# Lecture Notes: Reading an Antibody Interface on Hydroxyisourate Hydrolase

## The target and its site

The target is hydroxyisourate hydrolase, an enzyme of the urate breakdown pathway. The sequence shown may be only one domain of it.

Target sequence: MSAGLTTHVLDTSQEGPASGVEVTLQRVDRSGETETLTAGTTNDDGRLDEPLLGPDEMESGTYQLVFDVGRYYRDGPGGSSFLETVPVRFVIDEPDEQYHVPLLLSPGGYTTYRGS

The binder is an antibody Fv, a heavy-chain and a light-chain variable domain, each numbered sequentially from its first residue.

Starting design: VH: QVQLQQSDAELVKPGASVKISCKASGYSFTDFPIHWAKQKPEQGLEWIGYINWDNGKTKYNEKFKGKATLTADKSSSTAYMQLNSLTSEDSAVYFCKRGFLGHWGQGTTLTVSS VL: DIQMTQSPASLSVSVGETVTITCRASENVAKRLAWYQQKQGKSPQLLVYAGYKLQDGVPSRFSGSGSGTQYSLKINSLQSEDFGSYYCQHSGLYRLTFGGGTRLEIK

In silico complex, binder last:
């Protein structure tokens, strides 16, 4: 696997991928200020059609993924949500490596981790 | 809160050199690269190059190799662009900007006239 | 090198009209495409990124669309403050590429 940054959103309450989730990638400075780098919407497999960072875009630093899960849940059959946004802040120290940062959703919580 | 403050307008003679500054505040200076762009009146924006503090890289648009030199001073949180061997074709507004989509400086007008 | 062809180069239009500006890339830019507005004497201001996403604070009359090599910026119901220049930008491999610009003028 080449270097890059990817994600995958799964909805455990529906036992499958979460389609239509807006995902924003930000770079974060030491004072906590953010700069938006890119965004995307998850496809039918719960993935983005393009990586959030390609191999040539990888740099060391602090990053944040922001998942708009509130809109995802309100567009679903229930029409409401407890979670609005899920920020996942993480560090890239080895820009030559692959970083996969999935999100496992349920209505009342989430799990994130560095996957493979 | 992120601010990029560029140096004042310059009036210089052909053949001289000039050093334009871009002082960063409101963020960690070394966390984001600084890009530079040129804009002549009635013409579009032209990318000059960048300086990336984290890995020490610079990269230049081929058109500006030998014309522009990008440096920075960490102690003053200031990036610099030096333009050499100035001609009237170098008269333009020059911008610094943070990252790919980041904030722009206010621009520095350079006038090269005899 | 990626080449960005922006059209039209200029438009003369009235307040209230709808405008579409296009940007064609020489190869797939994978939605690494932004739109900027520049008022005379000012620095460029980000309107749209990722081909479609509005920057915070940008009025909803602006919209971006497109994928691959073809991208568009649409301005519905032009306001007097929308006149100025517009640029598309591709970013990748730590370089920036700008379209040639579109000057939007009052008819």

Everything here about structure or binding comes out of a model; nothing has been measured.

The site combines strand residues, including the target's Glu22, Glu35, Thr36, Leu37 and Thr38, with loops that carry Arg30, Glu50, Asp56, Glu57 and Glu59. It is rich in acid, with a few neutral patches and one prominent arginine. In the starting model, the heavy chain covers Arg30, Glu35 and Leu37, while the light chain covers Glu22, the threonines and the acidic loops.

Each mutant is built on the running best and replaces it only if predicted to bind better.

## 1. Light-chain Lys53 to Asn with Ser91 to Lys

The predicted affinity of the double mutant, set against the running best, comes out behind, so the starting design stays. In CDR-L2, Lys53 forms a salt bridge with the target's Glu22. In CDR-L3, Ser91 only grazes the target's Glu57. Neither new side chain is placed reliably. Neutral Asn53 cannot keep the salt bridge, which may contribute, but the two mutations are not separated.

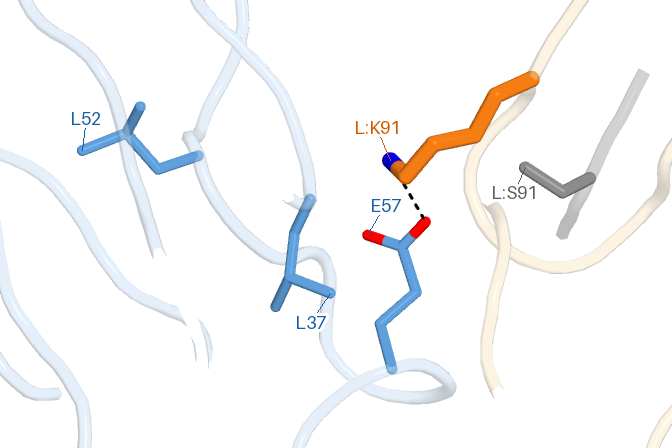
Close-up of light-chain Ser91 to Lys near the target's Leu37, Leu52 and Glu57, with the old side chain gray, the new one orange and target residues blue. In every panel, a dashed line is a polar contact in that particular model; the text goes by what most predictions agree on, which may be fewer bonds.

## 2. Heavy-chain Leu101 to Arg

Basically, Leu101 to Arg pushes predicted binding downward, and the running best is unchanged. Leu101, in CDR-H3, rests against the target's Leu37, one nonpolar side chain on another. The model gives Arg101 no dependable position. A likely reason for the decline is that a long, charged side chain is a poor substitute in a nonpolar contact.

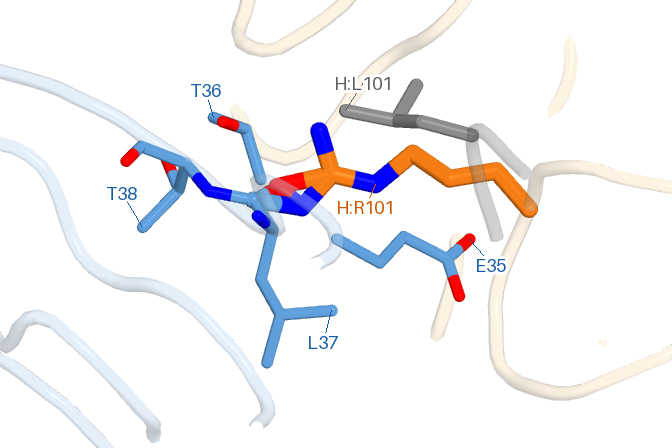
Close-up of heavy-chain Leu101 to Arg near the target's Glu35, Thr36, Leu37 and Thr38.

## 3. Light-chain Asn28 to Lys

The Asn28 to Lys change seems to hurt in the model, so the running best stands. Asn28, in CDR-L1, makes only slight contact with the target's Glu50. Lysine brings a positive charge near that acid, which looks attractive on paper, yet its placement is uncertain and no gain is predicted. The contacts do not explain why.

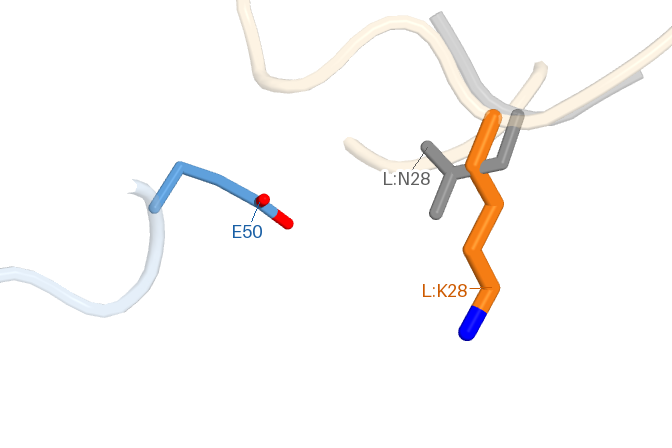
Close-up of light-chain Asn28 to Lys, laid onto the earlier design's pose, near the target's Glu50.

## 4. Light-chain Tyr94 to Trp

Relative to the running best, Tyr94 to Trp is predicted to weaken the association with the target, and it is not kept. Tyr94, in CDR-L3, lies against the target's Asp56 and Glu59 and hydrogen-bonds to Glu59. Trp94 has no trustworthy placement. Tryptophan is also aromatic but bulkier, and it lacks tyrosine's hydroxyl, so loss of the hydrogen bond is a plausible cause.

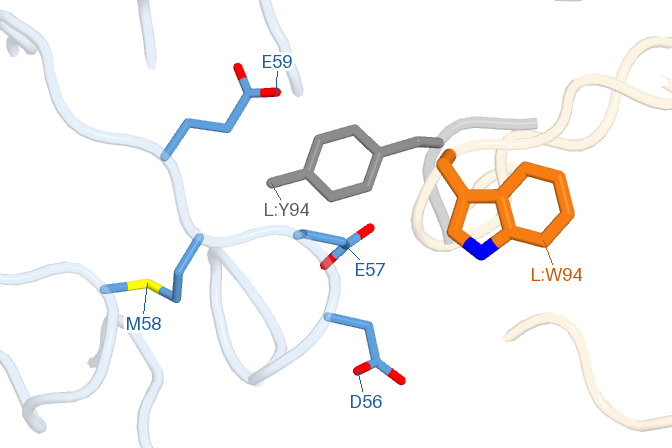
Close-up of light-chain Tyr94 to Trp, laid onto the earlier design's pose, near the target's Asp56, Glu57, Met58 and Glu59.

## 5. Light-chain Tyr52 to Asn

The predicted effect of Tyr52 to Asn on binding is negative; the running best remains in place. Tyr52, in CDR-L2, hydrogen-bonds to the target's Glu22 and packs against Glu22 and Gly40. Asn52 is not positioned with any certainty. Asparagine is polar but much smaller and has no ring, so it probably cannot cover the same surface.

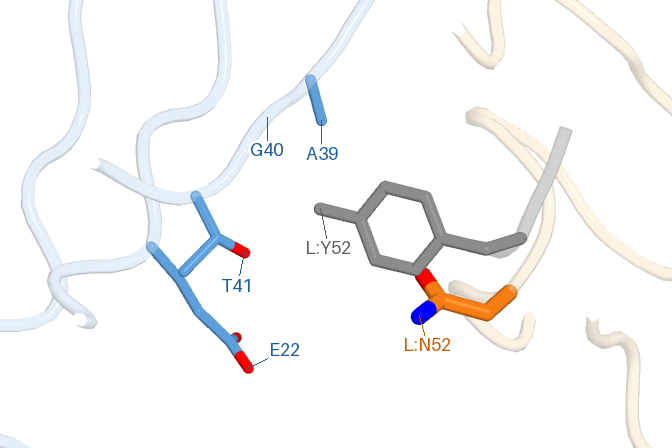
Close-up of light-chain Tyr52 to Asn near the target's Glu22, Ala39, Gly40 and Thr41.

## 6. Light-chain Leu93 to His

Predicted affinity annotation (light-chain Leu93 to His): decline from the running best, which therefore carries on. Leu93, in CDR-L3, packs against the target's Asp56. Histidine replaces an aliphatic side chain with a polar ring, but the model cannot settle where that ring goes. The known contacts give no firm reason for the loss.

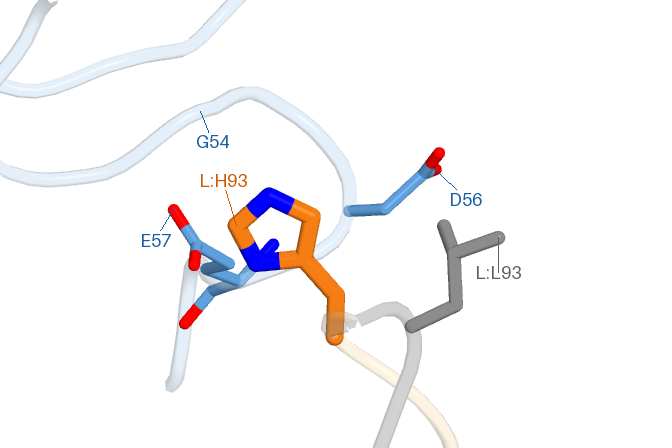
Close-up of light-chain Leu93 to His, laid onto the earlier design's pose, near the target's Gly54, Asp56 and Glu57.

## 7. Light-chain Tyr49 to Asp

The predicted affinity of the Tyr49 to Asp mutant, set against the running best, comes out behind, and the mutation is dropped. Tyr49 is a framework residue, yet it packs against the target's Thr36 and Thr38. Asp49 has no reliable pose. Aspartate is small and charged, so it probably cannot replace the broad contact of the tyrosine ring.

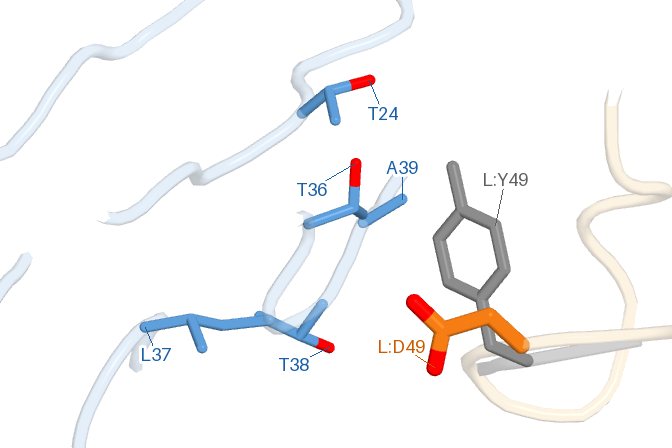
Close-up of light-chain Tyr49 to Asp, laid onto the earlier design's pose, near the target's Thr24, Thr36, Leu37, Thr38 and Ala39.

## 8. Heavy-chain Arg98 to Lys with Leu101 to Thr

Basically, this pair pushes predicted binding downward, and the running best is still the starting design. Both residues sit in CDR-H3: Arg98 forms a salt bridge with the target's Glu35, and Leu101 packs on Leu37. Neither replacement is confidently placed. Lysine keeps the positive charge, whereas threonine is smaller and more polar than leucine. Reduced nonpolar contact may matter, but the pair cannot be split.

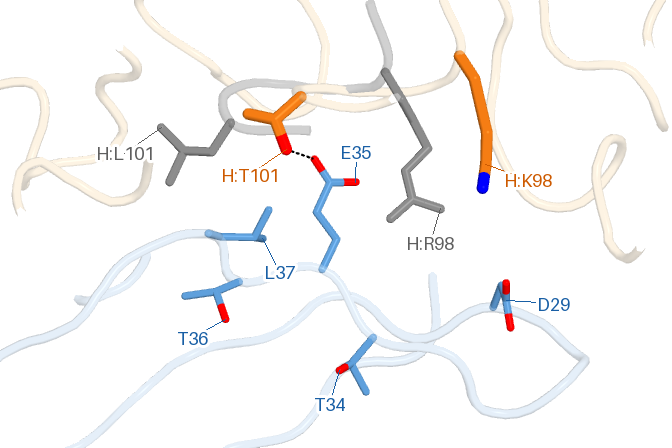
Close-up of heavy-chain Arg98 to Lys and Leu101 to Thr near the target's Asp29, Thr34, Glu35, Thr36 and Leu37.

## 9. Light-chain Leu96 to Ala

The Leu96 to Ala change seems to help, and by a large predicted margin, so this mutant becomes the running best. Leu96, in CDR-L3, has no lasting contact with the target, and neither does Ala96. The one new contact is distant: heavy-chain Tyr27 now packs against the target's Glu33. That alone hardly accounts for so large a gain. The smaller side chain may act from within the antibody, but the contacts do not show how.

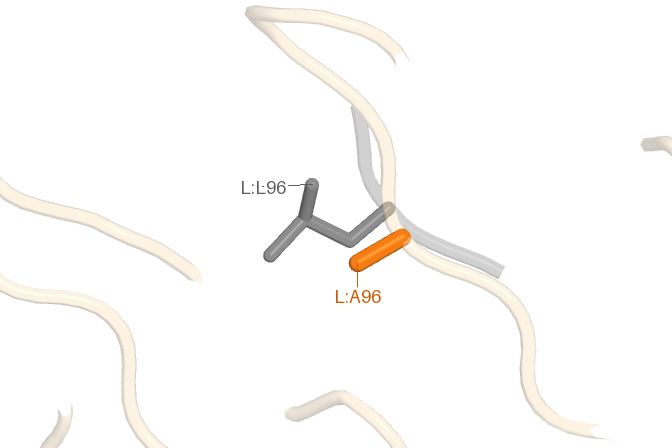
Close-up of light-chain Leu96 to Ala, with no target residue close enough to be drawn.

## 10. Heavy-chain Ser28 to Arg

Relative to the running best, Ser28 to Arg is predicted to weaken the association with the target, so the Ala96 design stays. Ser28, in CDR-H1, lightly touches the target's Asp29 and Ser31. Arg28 ends up near the target's Arg30, and repulsion between like charges is a reasonable explanation. Two contacts also disappear: heavy-chain Tyr27 on Glu33 and light-chain Leu93 on Glu57.

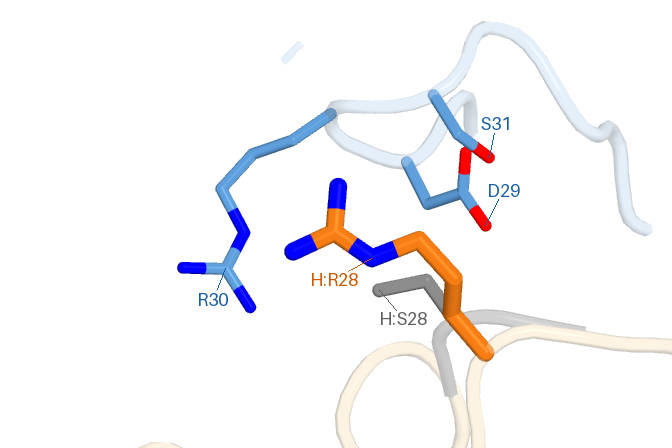
Close-up of heavy-chain Ser28 to Arg near the target's Asp29, Arg30 and Ser31.

## 11. Heavy-chain Phe32 to Lys

The predicted effect of Phe32 to Lys on binding is strongly negative, and the running best is untouched. Phe32, in CDR-H1, packs against the target's Arg27, Asp29 and Glu35. Lys32 cannot be placed with confidence. Even with two acids nearby, exchanging a nonpolar side chain for a charged one probably costs more than it returns.

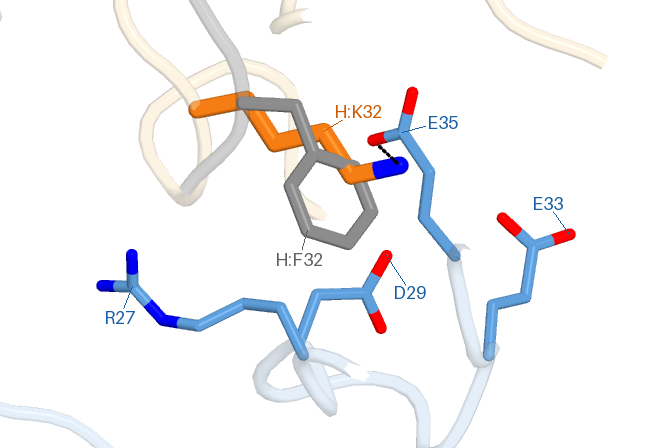
Close-up of heavy-chain Phe32 to Lys near the target's Arg27, Asp29, Glu33 and Glu35.

## 12. Heavy-chain Asp54 to Glu with Gly99 to Asn

Predicted affinity annotation (heavy-chain Asp54 to Glu with Gly99 to Asn): large decline from the running best, which is retained. In CDR-H2, Asp54 forms a salt bridge with the target's Arg30; Glu54 keeps the charge but makes no lasting contact. In CDR-H3, Gly99 skims the target's Glu35, and Asn99 packs on it. Heavy-chain Arg98 also gains a salt bridge with Glu35, while Phe100 loses its backbone hydrogen bond there. The lost Arg30 salt bridge may weigh heavily, though the mutations are not tested apart.

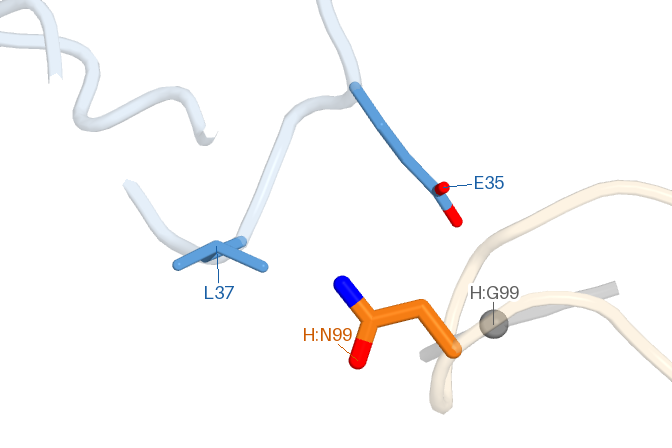
Close-up of heavy-chain Gly99 to Asn near the target's Glu35 and Leu37.

## 13. Heavy-chain Phe29 to Met with Leu101 to Val

The predicted affinity of this double mutant, set against the running best, comes out far behind, so nothing carries forward. Phe29, in CDR-H1, has no stable target contact. Leu101, in CDR-H3, now offers a backbone hydrogen bond to the target's Glu35. Neither Met29 nor Val101 has a dependable pose. Both replacements remain nonpolar, so polarity is not the answer, and the contacts do not reveal which mutation does the damage.

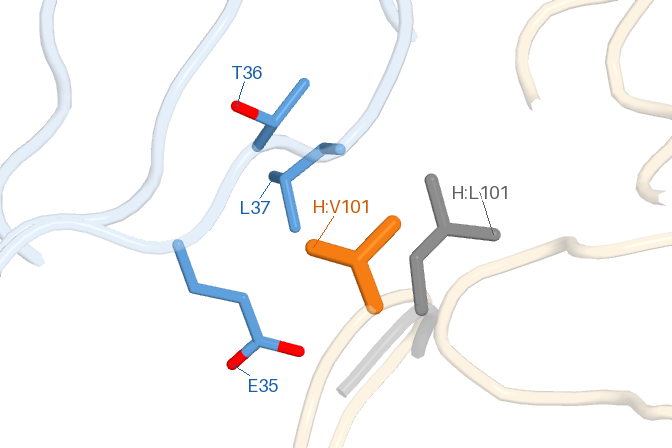
Close-up of heavy-chain Leu101 to Val near the target's Glu35, Thr36 and Leu37.

## 14. Light-chain Tyr52 to Arg with Leu93 to Ser

Basically, this pair pushes predicted binding sharply downward, and the Ala96 design remains the running best. Tyr52 hydrogen-bonds to the target's Glu22 and to the backbone of Gly40, and packs on Ala39 and Gly40. Leu93 packs on Glu57. Neither new side chain is reliably located. Arginine could in principle pair with Glu22, but it lacks the aromatic ring, a possible cause that the Ser93 mutation leaves unproven.

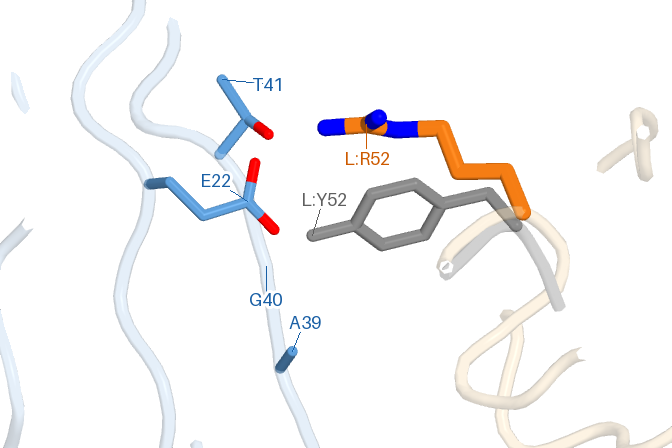
Close-up of light-chain Tyr52 to Arg, laid onto the earlier design's pose, near the target's Glu22, Ala39, Gly40 and Thr41.

## 15. Heavy-chain Phe32 to Ile with light-chain Leu93 to Gly

The paired change seems to help in the model, and this mutant becomes the running best. Ile32 still packs on the target's Asp29 and Glu35, giving up only Arg27. Gly93 merely brushes Asp56 and Glu57. Elsewhere, heavy-chain Lys57 gains a salt bridge with Glu59, heavy-chain Thr30 a hydrogen bond to Asp29, and light-chain Tyr52 one to Thr41; heavy-chain Asp31 loses its bond to the Arg30 backbone. The new polar contacts may explain the gain, but neither mutation can claim it alone.

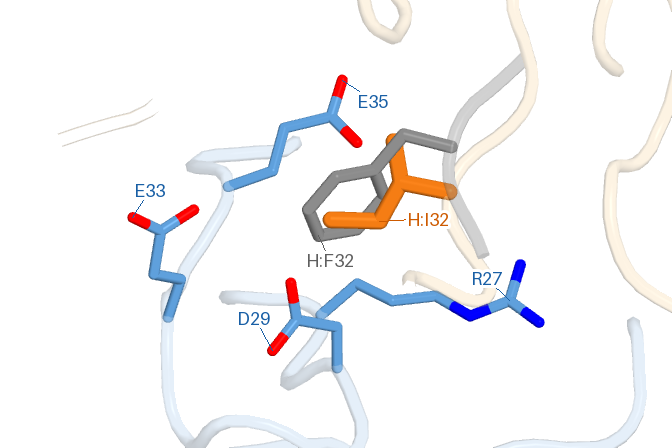
Close-up of heavy-chain Phe32 to Ile near the target's Arg27, Asp29, Glu33 and Glu35.

## 16. Light-chain Gly92 to Arg

Relative to the running best, Gly92 to Arg is predicted to strengthen the association with the target, and it is carried forward. Gly92, in CDR-L3, scarcely reaches the target's Glu57. Arg92 forms a salt bridge with Asp56, and this pairing of opposite charges is the likeliest reason for the gain. Nearby, Gly93 and Tyr94 both gain hydrogen bonds to Glu57. On the heavy chain, Asp31 regains its bond to the Arg30 backbone, while Thr30 loses its bond to Asp29.

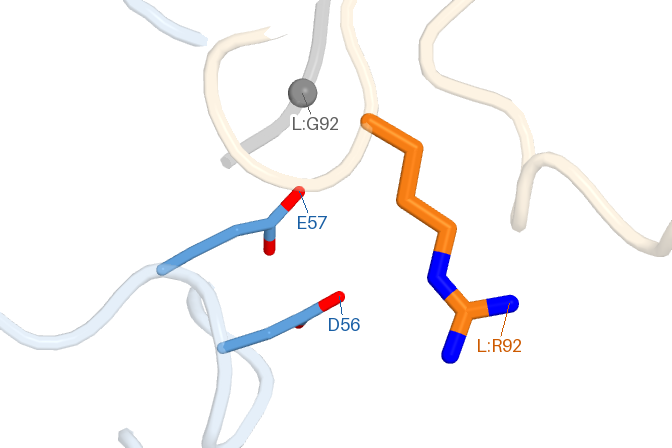
Close-up of light-chain Gly92 to Arg near the target's Asp56 and Glu57.

## 17. Light-chain Lys31 to Tyr

The predicted effect of Lys31 to Tyr on binding is neutral, so the Arg92 design stays the running best. Lys31, in CDR-L1, lightly touches the target's Asp49 and Glu50. Tyr31 packs on Glu50, and light-chain Asn28 gains a hydrogen bond to the same residue, but light-chain Lys53 loses its packing on Glu22. These gains and losses may roughly cancel.

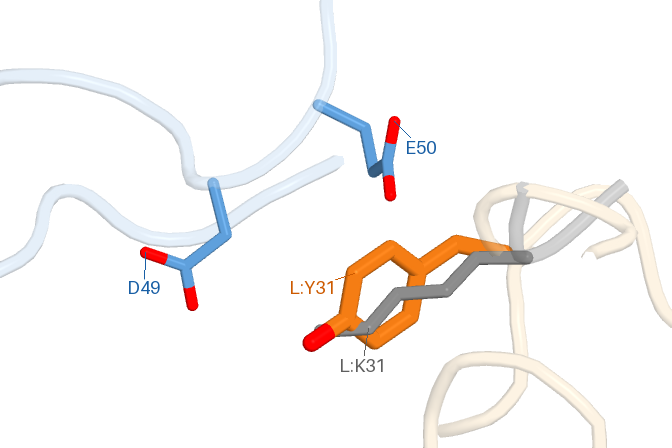
Close-up of light-chain Lys31 to Tyr near the target's Asp49 and Glu50.

## The best design and what this target wants

The overall best is the Arg92 mutant, which also carries light-chain Ala96 and Gly93 and heavy-chain Ile32. It is predicted to bind far better than the starting design.

Final design: VH: QVQLQQSDAELVKPGASVKISCKASGYSFTDIPIHWAKQKPEQGLEWIGYINWDNGKTKYNEKFKGKATLTADKSSSTAYMQLNSLTSEDSAVYFCKRGFLGHWGQGTTLTVSS VL: DIQMTQSPASLSVSVGETVTITCRASENVAKRLAWYQQKQGKSPQLLVYAGYKLQDGVPSRFSGSGSGTQYSLKINSLQSEDFGSYYCQHSRGYRATFGGGTRLEIK

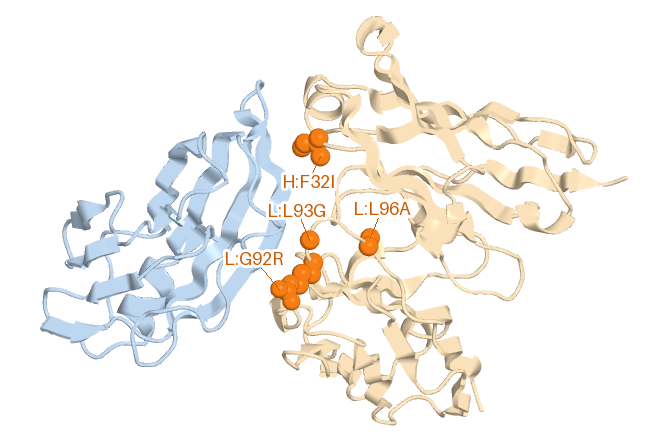
The whole final complex, with the target pale blue, the binder pale orange and the side chains that differ from the start shown as orange spheres.

The predictions favor matching charge to each part of the site. Against the target's acids, they favor light-chain Arg92 facing Asp56, with Lys53 on Glu22, Arg32 on Glu57 and heavy-chain Lys57 on Glu59 in support. Positive charge is no universal remedy, however: light-chain Lys28 fails near Glu50. Around the target's Arg30, they favor heavy-chain Asp31 and Asp54 and disfavor an arginine at position 28.

Heavy-chain position 32 appears to want a nonpolar side chain: lysine is strongly disfavored, and isoleucine is accepted, though only tested alongside Gly93. Heavy-chain Leu101 is best left alone. Arginine there is predicted to hurt by itself, while threonine and valine were tried only in losing pairs.

On the light chain, the predictions favor keeping the tyrosines at 49, 52 and 94, whose rings and hydrogen bonds cover the threonines, Gly40 and the acidic loop. Position 93 tolerates glycine in a winning pair, whereas histidine is disfavored. Finally, Ala96 is a reminder that a residue without target contact can matter greatly, even when the model does not show why.